The target is a WYL domain-containing protein from Paenibacillaceae, possibly a single domain of it, and the binder is a 126-residue nanobody, numbered sequentially along its chain.

Target sequence: MQKYIGKDVQLIYVDRKGNVSIRNVRVLVTGDQRFLAYCYEAKAVRTFNRSGVVDIELVSSKPLHGSALSSYSNSV

Starting nanobody: QVQLVESGGGSVQAGGSLRLSCAASGNISSLLIMGWFRQAPGKEREGVAALIPRRGFTYYADSVKGRFTVSLDNAKNTVYLQMNSLKPEDTALYYCAAPNRASSGYFSDASAYDYWGQGTQVTVSA

The two are predicted to dock like this:
Amino acid sequence: MQKYIGKDVQLIYVDRKGNVSIRNVRVLVTGDQRFLAYCYEAKAVRTFNRSGVVDIELVSSKPLHGSALSSYSNSV
Amino acid sequence: QVQLVESGGGSVQAGGSLRLSCAASGNISSLLIMGWFRQAPGKEREGVAALIPRRGFTYYADSVKGRFTVSLDNAKNTVYLQMNSLKPEDTALYYCAAPNRASSGYFSDASAYDYWGQGTQVTVSA
Repeated sequence: MQKYIGKDVQLIYVDRKGNVSIRNVRVLVTGDQRFLAYCYEAKAVRTFNRSGVVDIELVSSKPLHGSALSSYSNSV
Repeated sequence: QVQLVESGGGSVQAGGSLRLSCAASGNISSLLIMGWFRQAPGKEREGVAALIPRRGFTYYADSVKGRFTVSLDNAKNTVYLQMNSLKPEDTALYYCAAPNRASSGYFSDASAYDYWGQGTQVTVSA
């Protein structure tokens, strides 16, 4: 997960209810059990369980047409 | 950019079996996910199954659990959908599908996929 900080990824995520989804996110901060990412579909920062990530793929080091990331890039 | 082609459809009596194939122009193991969908006349496309090619995980709709099995043959670059104990309600046009880099949604939602084959017809008679 750390190698994806600041990068756009597409991932397969399984939530606690077992629902399987495809997610497009920008990884922001990684912790031991969880990570914060900007979810492009939700247009919001979300917390994800690291254990819910089934597979992950780098999409770009830059946002996909995402001016929303500029409005939020002031996370110091 | 992946091109997908389904094959193996046909007519079978209830209780029978068919195996569908999905061939791809690019390496299937480079896809994050591949989905199987079906569409009966007058109905919306519904998700049937999915495969995570790099991990070997499979997911199924409740209506087909225990009857359908997805597998991957890397050497042939082909995904199979084995359909057993077929019922008349399984009659539909069957598609394989893949997402693009921007796709998102539940694995069973057709809107989460951007590349589609032309479909292969499965007809199950009573």

The site lies mainly on the target's strands, around Q10–V14, N19–N24 and V54–L58, with E41 and V59 in loops. Every structure and effect described here comes from a computer prediction of the interface, and none is measured. Each step mutates the parent, meaning the best design so far.

## Step 1: I52V and A102G

Binder I52, in CDR2, rests against target I12 and V54, while A102, in CDR3, only grazes target Q10 and N24. The variant is predicted to bind more tightly and becomes the parent. V52 keeps those neighbours and adds target D55, and G102 takes over from binder S103 in hydrogen bonding through its backbone to target N24. Smaller residues may let both loops settle closer.

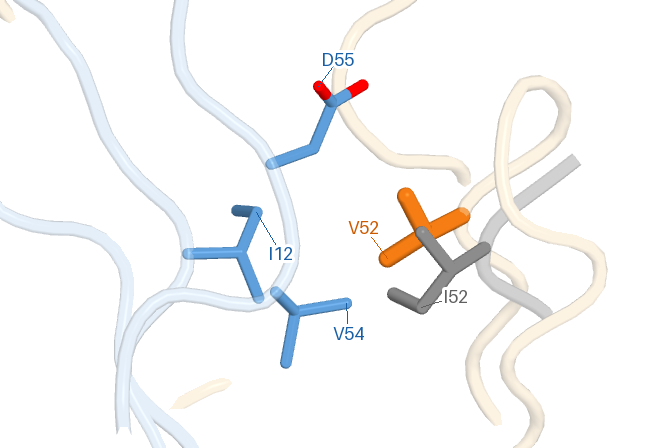
I52V beside target I12, V54 and D55, with the old side chain gray, the new one orange and target residues blue. These views use one predicted model apiece and draw its polar contacts as dashes; the text follows the consensus of the predictions, so the two can differ.

## Step 2: G105Y and F107K

These CDR3 residues pair backbone to backbone with a target strand, G105 with I22 and F107 with V20, which the phenylalanine also leans on. The variant underperforms badly in silico, and the parent stays. No reliable binding mode emerges. Tyrosine could crowd the pairing, and lysine brings charge to a hydrophobic spot.

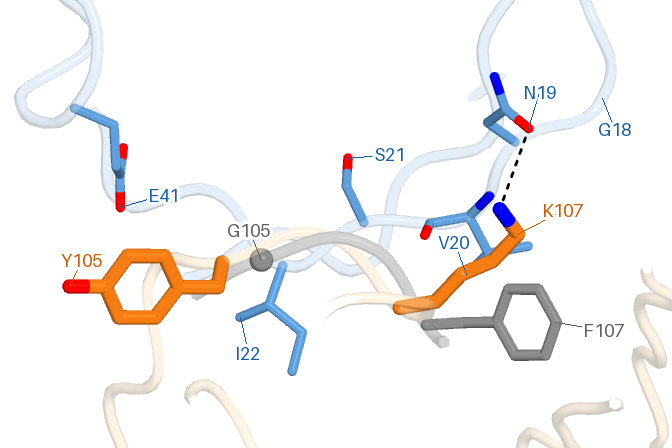
F107K and G105Y near target G18–I22 and E41.

## Step 3: L32F and G102Q

Binder L32, in CDR1, sits among target Q10, L11, I12, D55 and I56, and G102 bonds to target N24. Predicted binding is far weaker, so both mutations are dropped. The complex is too uncertain to read, though added bulk at either position might obstruct docking.

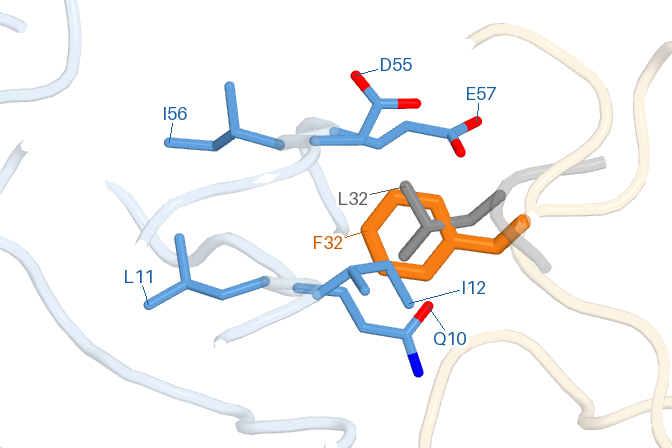
L32F among target Q10–I12 and D55–E57.

## Step 4: S103R and Y106W

The backbone of binder S103 bonds to target Q10, and Y106 lies against target N19 and S21. This pair falls far below the parent in silico and is discarded. With no dependable pose, it is only a guess that CDR3 lacks room for the larger residues.

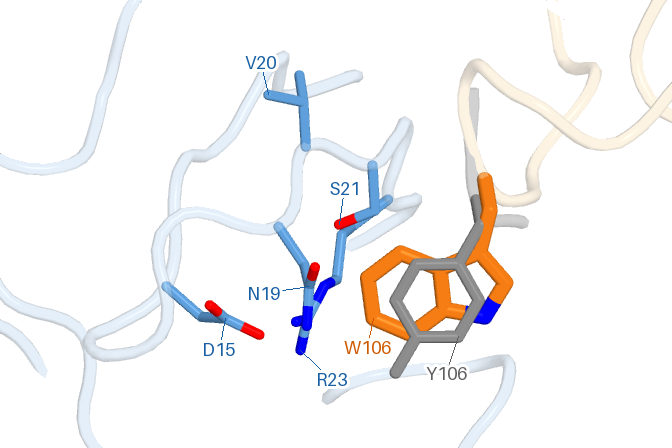
Y106W near target D15, N19–S21 and R23.

## Step 5: L32I and G105S

Binder L32 bridges the target's Q10–I12 and D55–I56 stretches, and G105 pairs with target I22. The variant is predicted to bind much more weakly and is set aside. I32 retains leucine's neighbours and adds target E57, and S105 still pairs with I22, so the contacts do not explain the loss. Possibly the loop needs glycine's backbone freedom.

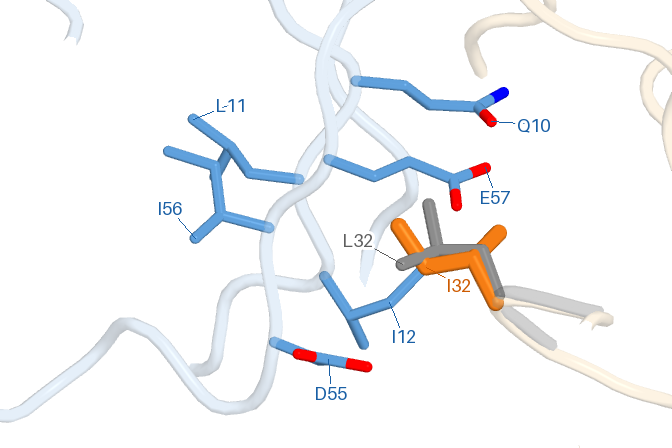
L32I against target Q10–I12 and D55–E57.

## Step 6: L32F and Y106L

Binder L32 again starts between target Q10–I12 and D55–I56, with Y106 over target N19 and S21. The mutations underperform by a wide margin in silico, leaving the parent in place. F32 extends to target I22 and E57, but L106 hardly reaches its strand, and binder N100 loses its bond to target Q10. The bulkier F32 may shift CDR3, or the ring at 106 may be missed.

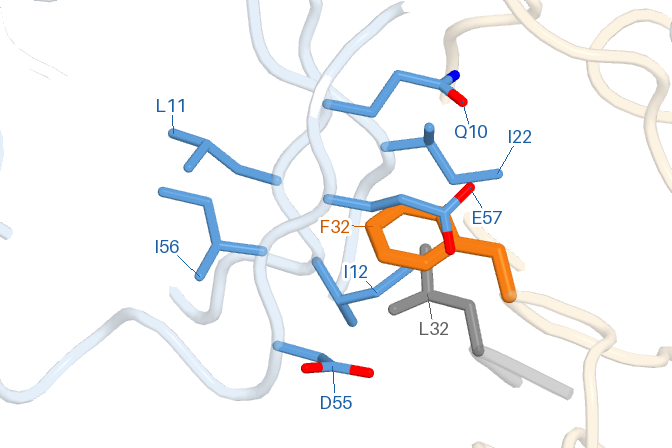
L32F with target Q10–I12, I22 and D55–E57.

## Step 7: F57Y and F107V

Binder F57, in CDR2, covers target V14, V20 and V54, while F107 both pairs with and leans on target V20. This variant outperforms the parent in silico and replaces it. Y57 covers the same valines, and V107 keeps the pairing while adding target S21, although binder Y59 loses its contacts. Valine's preference for strands plausibly helps, but neither mutation is tested alone.

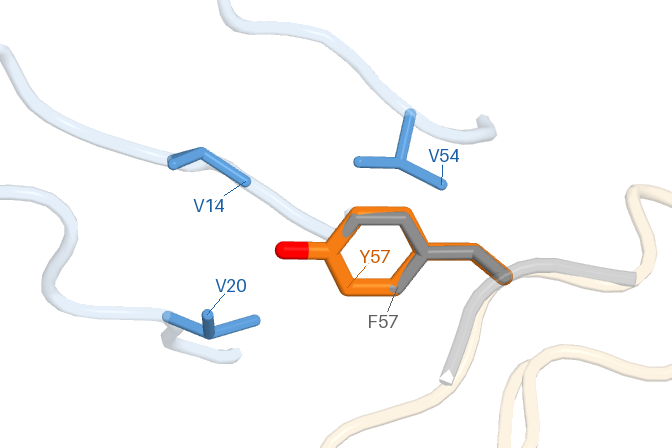
F57Y over target V14, V20 and V54.

## Step 8: L32I and M34V

Binder L32 now touches target Q10, L11, I12 and D55, whereas M34 has no consistent target contact. Predicted binding tightens, and both mutations carry forward. I32 has the same neighbours and V34 stays out of the interface. Elsewhere, binder R101 gains a salt bridge to target E57, S104 meets target R23 and Y113 meets target I22, suggesting an indirect adjustment of the loops. The presence of L32I here casts suspicion on G105S in step 5.

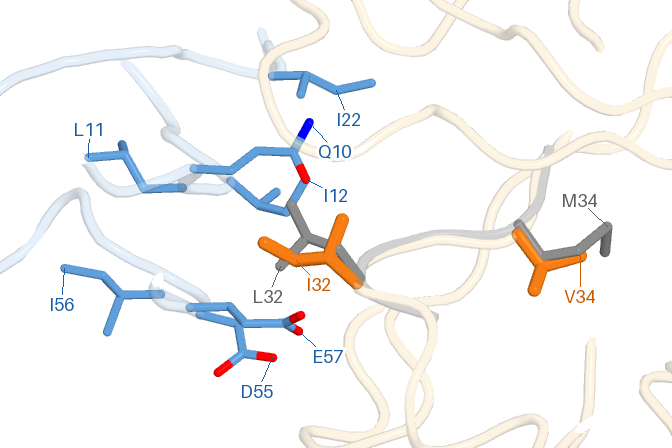
L32I and M34V, with target Q10–I12, I22 and D55–E57.

## Step 9: R55H and Y113I

Binder R55, in CDR2, touches target V54 and forms a salt bridge with target D55, and Y113, in CDR3, rests on target I22. The variant is expected to bind far more weakly and is rejected. H55 offers a hydrogen bond in place of the salt bridge, I113 loses the target, and binder I33 leaves target I12. Lost charge and thinner hydrophobic cover probably both matter.

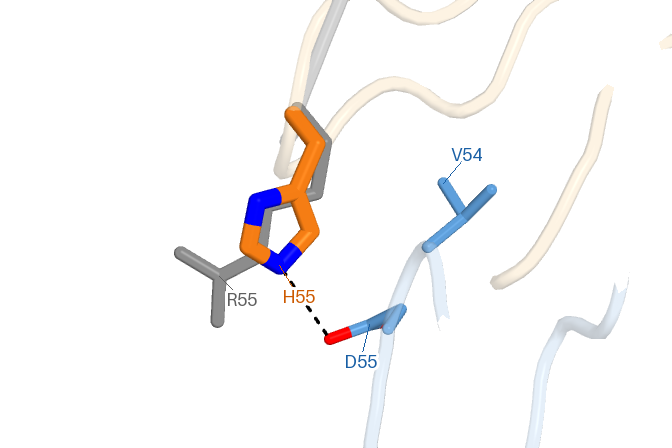
R55H beside target V54 and D55, with the old binder laid onto the new pose.

## Step 10: I32W and R101V

Binder I32 contacts target Q10–I12 and D55. R101 forms a salt bridge with target E57, bonds to the backbone of target L58 and touches target V59. The result is a steep drop in silico, and the parent stands. W32 spreads further and hydrogen bonds to D55, but binder I33 loses target I12 and I22, and V101 keeps none of arginine's interactions. Tryptophan's wider reach apparently cannot compensate.

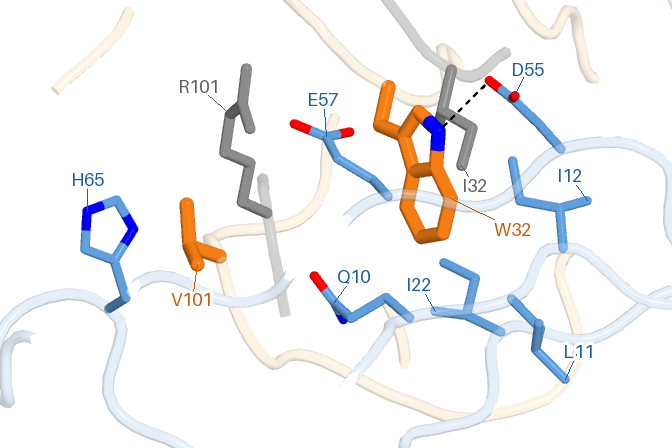
I32W and R101V with target Q10–I12, I22, D55, E57 and H65.

## Step 11: S104P and V107F

Binder S104 touches target R23 and hydrogen bonds to target E41, while V107 lies along target V20 and S21. Modelled binding weakens sharply, and neither mutation is kept. P104 touches E41 without the bond, F107 adds target I12 and I22, and binder I32 loses most of its neighbours. Since earlier parents carry F107, the rigid proline is the likelier cause.

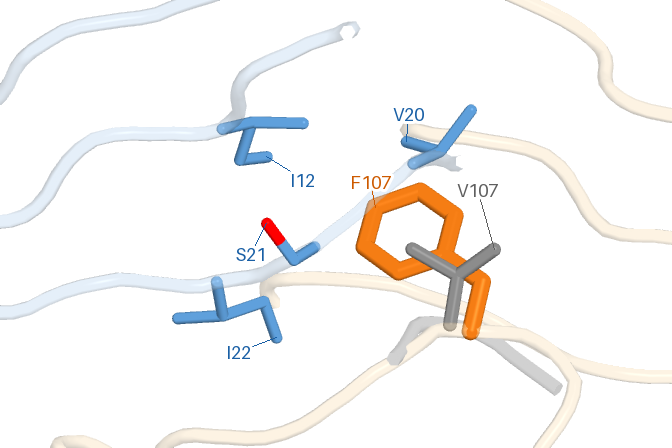
V107F beside target I12 and V20–I22.

## Step 12: V52S and N100S

Binder V52 touches target I12, V54 and D55, and N100, in CDR3, bonds through its backbone to target Q10. The variant performs about the same in silico, so the parent is retained. S52 merely brushes V54 and D55, while S100 preserves the backbone bond. Neither original side chain appears essential.

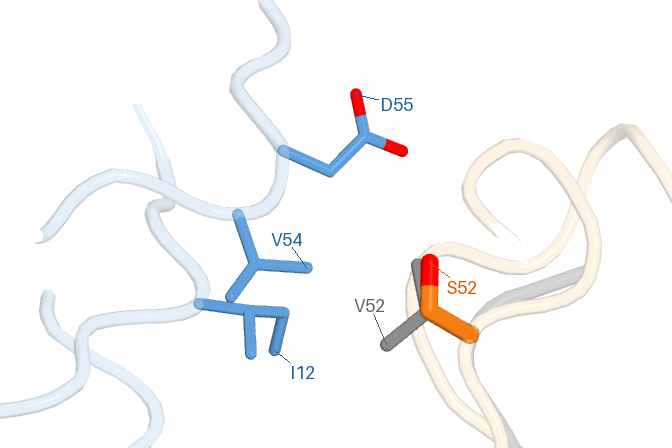
V52S near target I12, V54 and D55.

## Step 13: S104I and Y106F

Binder S104 contacts target R23 and bonds to target E41, and Y106 rests on target N19. The pair is predicted to bind much more weakly and goes no further. F106 still meets N19, and I104 touches target R23, N24 and E41, but the E41 hydrogen bond disappears, as does binder G102's bond to N24. A hydrophobic group probably suits this polar corner poorly, though tyrosine's hydroxyl may also count.

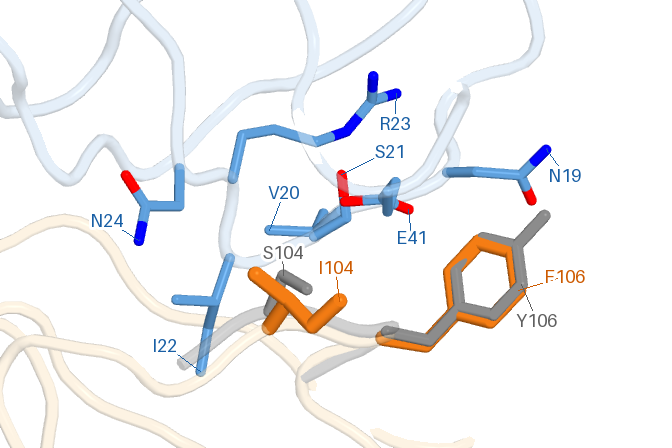
S104I and Y106F along target N19–N24 and E41.

## Step 14: R54L and R101D

Binder R54, in CDR2, forms salt bridges with target D55 and E57, and R101 also engages E57. The variant underperforms heavily in silico and is dropped. L54 scarcely reaches D55, and D101 retains only target V59. Removing positive charges and adding a negative one likely works against this acidic patch.

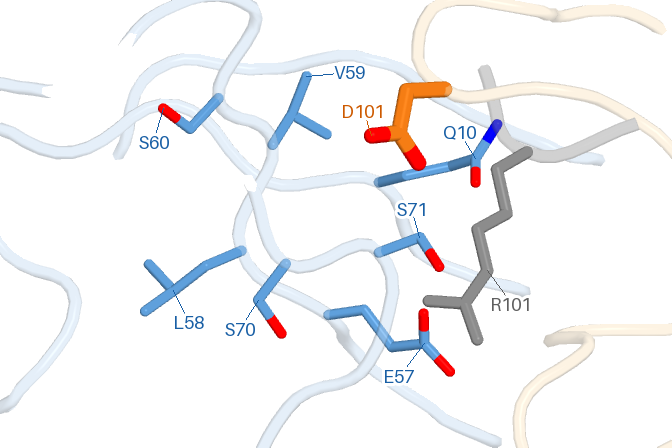
R101D near target Q10, E57–S60, S70 and S71.

## Step 15: Y57H and P99L

Binder Y57 covers target V14, V20 and V54, and P99, in CDR3, touches target I22. Predicted binding falls a long way, so the parent remains. The pose is too uncertain to show why. Histidine may be too polar for the valines, or CDR3 may need proline's stiffness.

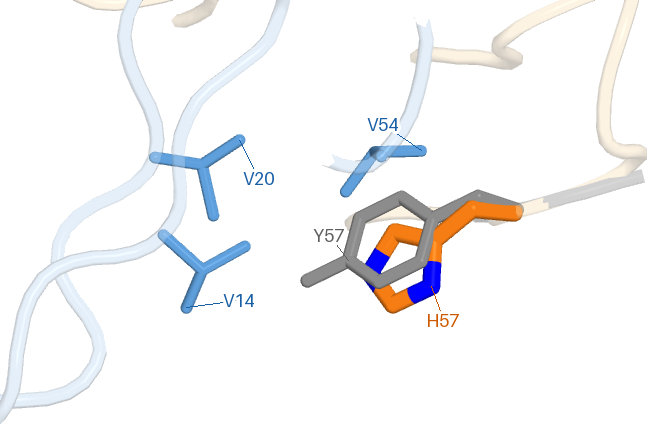
Y57H by target V14, V20 and V54, with the variant laid onto the parent's pose.

## Step 16: Y57K and S103L

Binder Y57 spans the same target valines, and the backbone of S103 bonds to target Q10. This combination does far worse in silico and is not adopted. K57 holds only target V54, and L103 switches its backbone bond to target N24. Uncovering target V14 and V20 is a plausible cost, alongside a shifted CDR3.

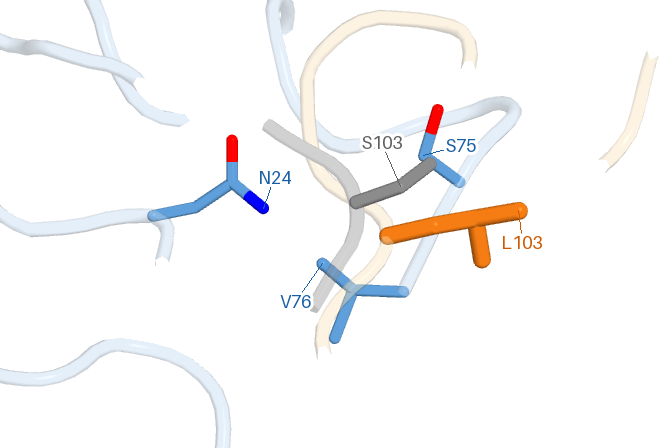
S103L near target N24, S75 and V76, with the old binder laid onto the new pose.

## Step 17: I33K and G105T

Binder I33, in CDR1, nestles against target I12 and I22, and G105 pairs with I22. The variant is predicted to bind far more weakly and is discarded. No trustworthy complex results. Lysine would put charge between hydrophobic residues, and threonine may hinder the pairing, as suspected for the other replacements of G105.

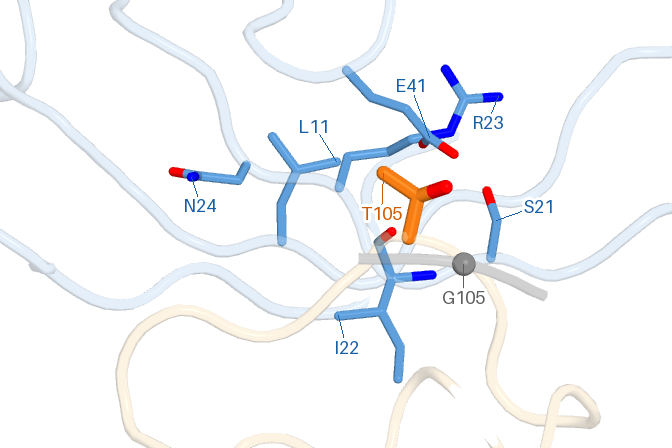
G105T near target L11, S21–N24 and E41, with the variant laid onto the parent's pose.

## Step 18: I33W and S103E

Binder I33 touches target I12 and I22, and S103 bonds through its backbone to target Q10. The mutations underperform markedly in silico, and the parent is unchanged. Both new residues keep those contacts, but binder I32 loses target L11 and D55, and V52 loses target V54. Tryptophan may wedge its neighbours away, though the glutamate could contribute.

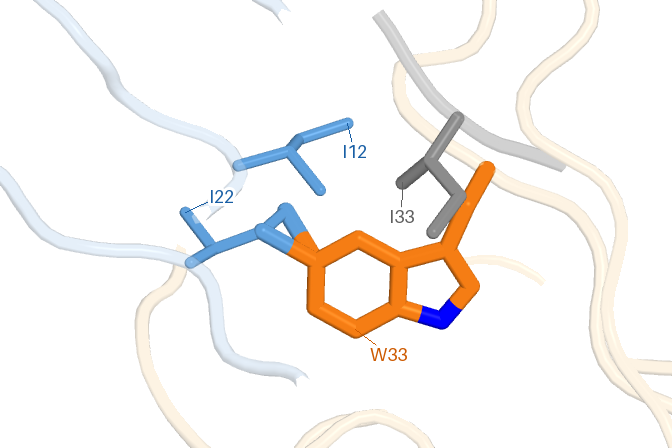
I33W against target I12 and I22.

## What the target wants

The best design comes from step 8 and carries L32I, M34V, I52V, F57Y, A102G and F107V. It has a confidently modelled interface and is predicted to bind far more tightly than the start.

Final nanobody: QVQLVESGGGSVQAGGSLRLSCAASGNISSLIIVGWFRQAPGKEREGVAALVPRRGYTYYADSVKGRFTVSLDNAKNTVYLQMNSLKPEDTALYYCAAPNRGSSGYVSDASAYDYWGQGTQVTVSA

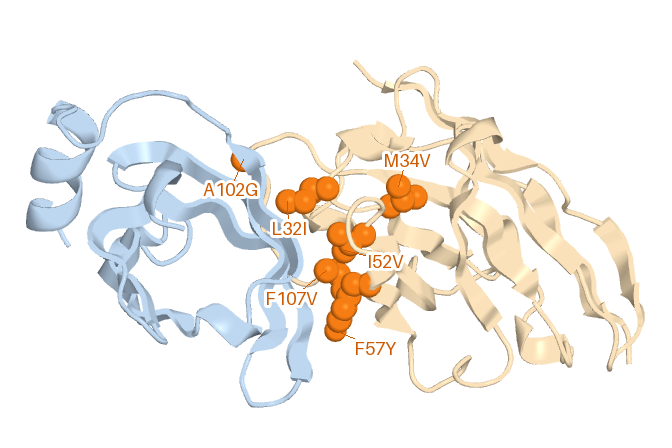
The final complex, with the target pale blue, the binder pale orange and side chains that differ from the start as orange spheres.

Because mutations come in pairs, preferences at single positions are inferences. The predictions favor moderately sized aliphatic residues at binder 32 and 33, around target I12, and phenylalanine or tyrosine at binder 57, over target V14, V20 and V54. They favor arginines at binder 54, 55 and 101, facing target D55 and E57.

In CDR3, they favor backbone pairing with target I22 and V20 through G105 and a hydrophobic residue such as V107, supported by small residues at 102 and 103, serine at 104 for target E41, and tyrosine at 106. Binder 52 and 100 appear to tolerate serine.

The changes to avoid, on these predictions, are large rings at binder 32 or 33, any side chain at 105, charge on the hydrophobic patches, and loss of the arginines.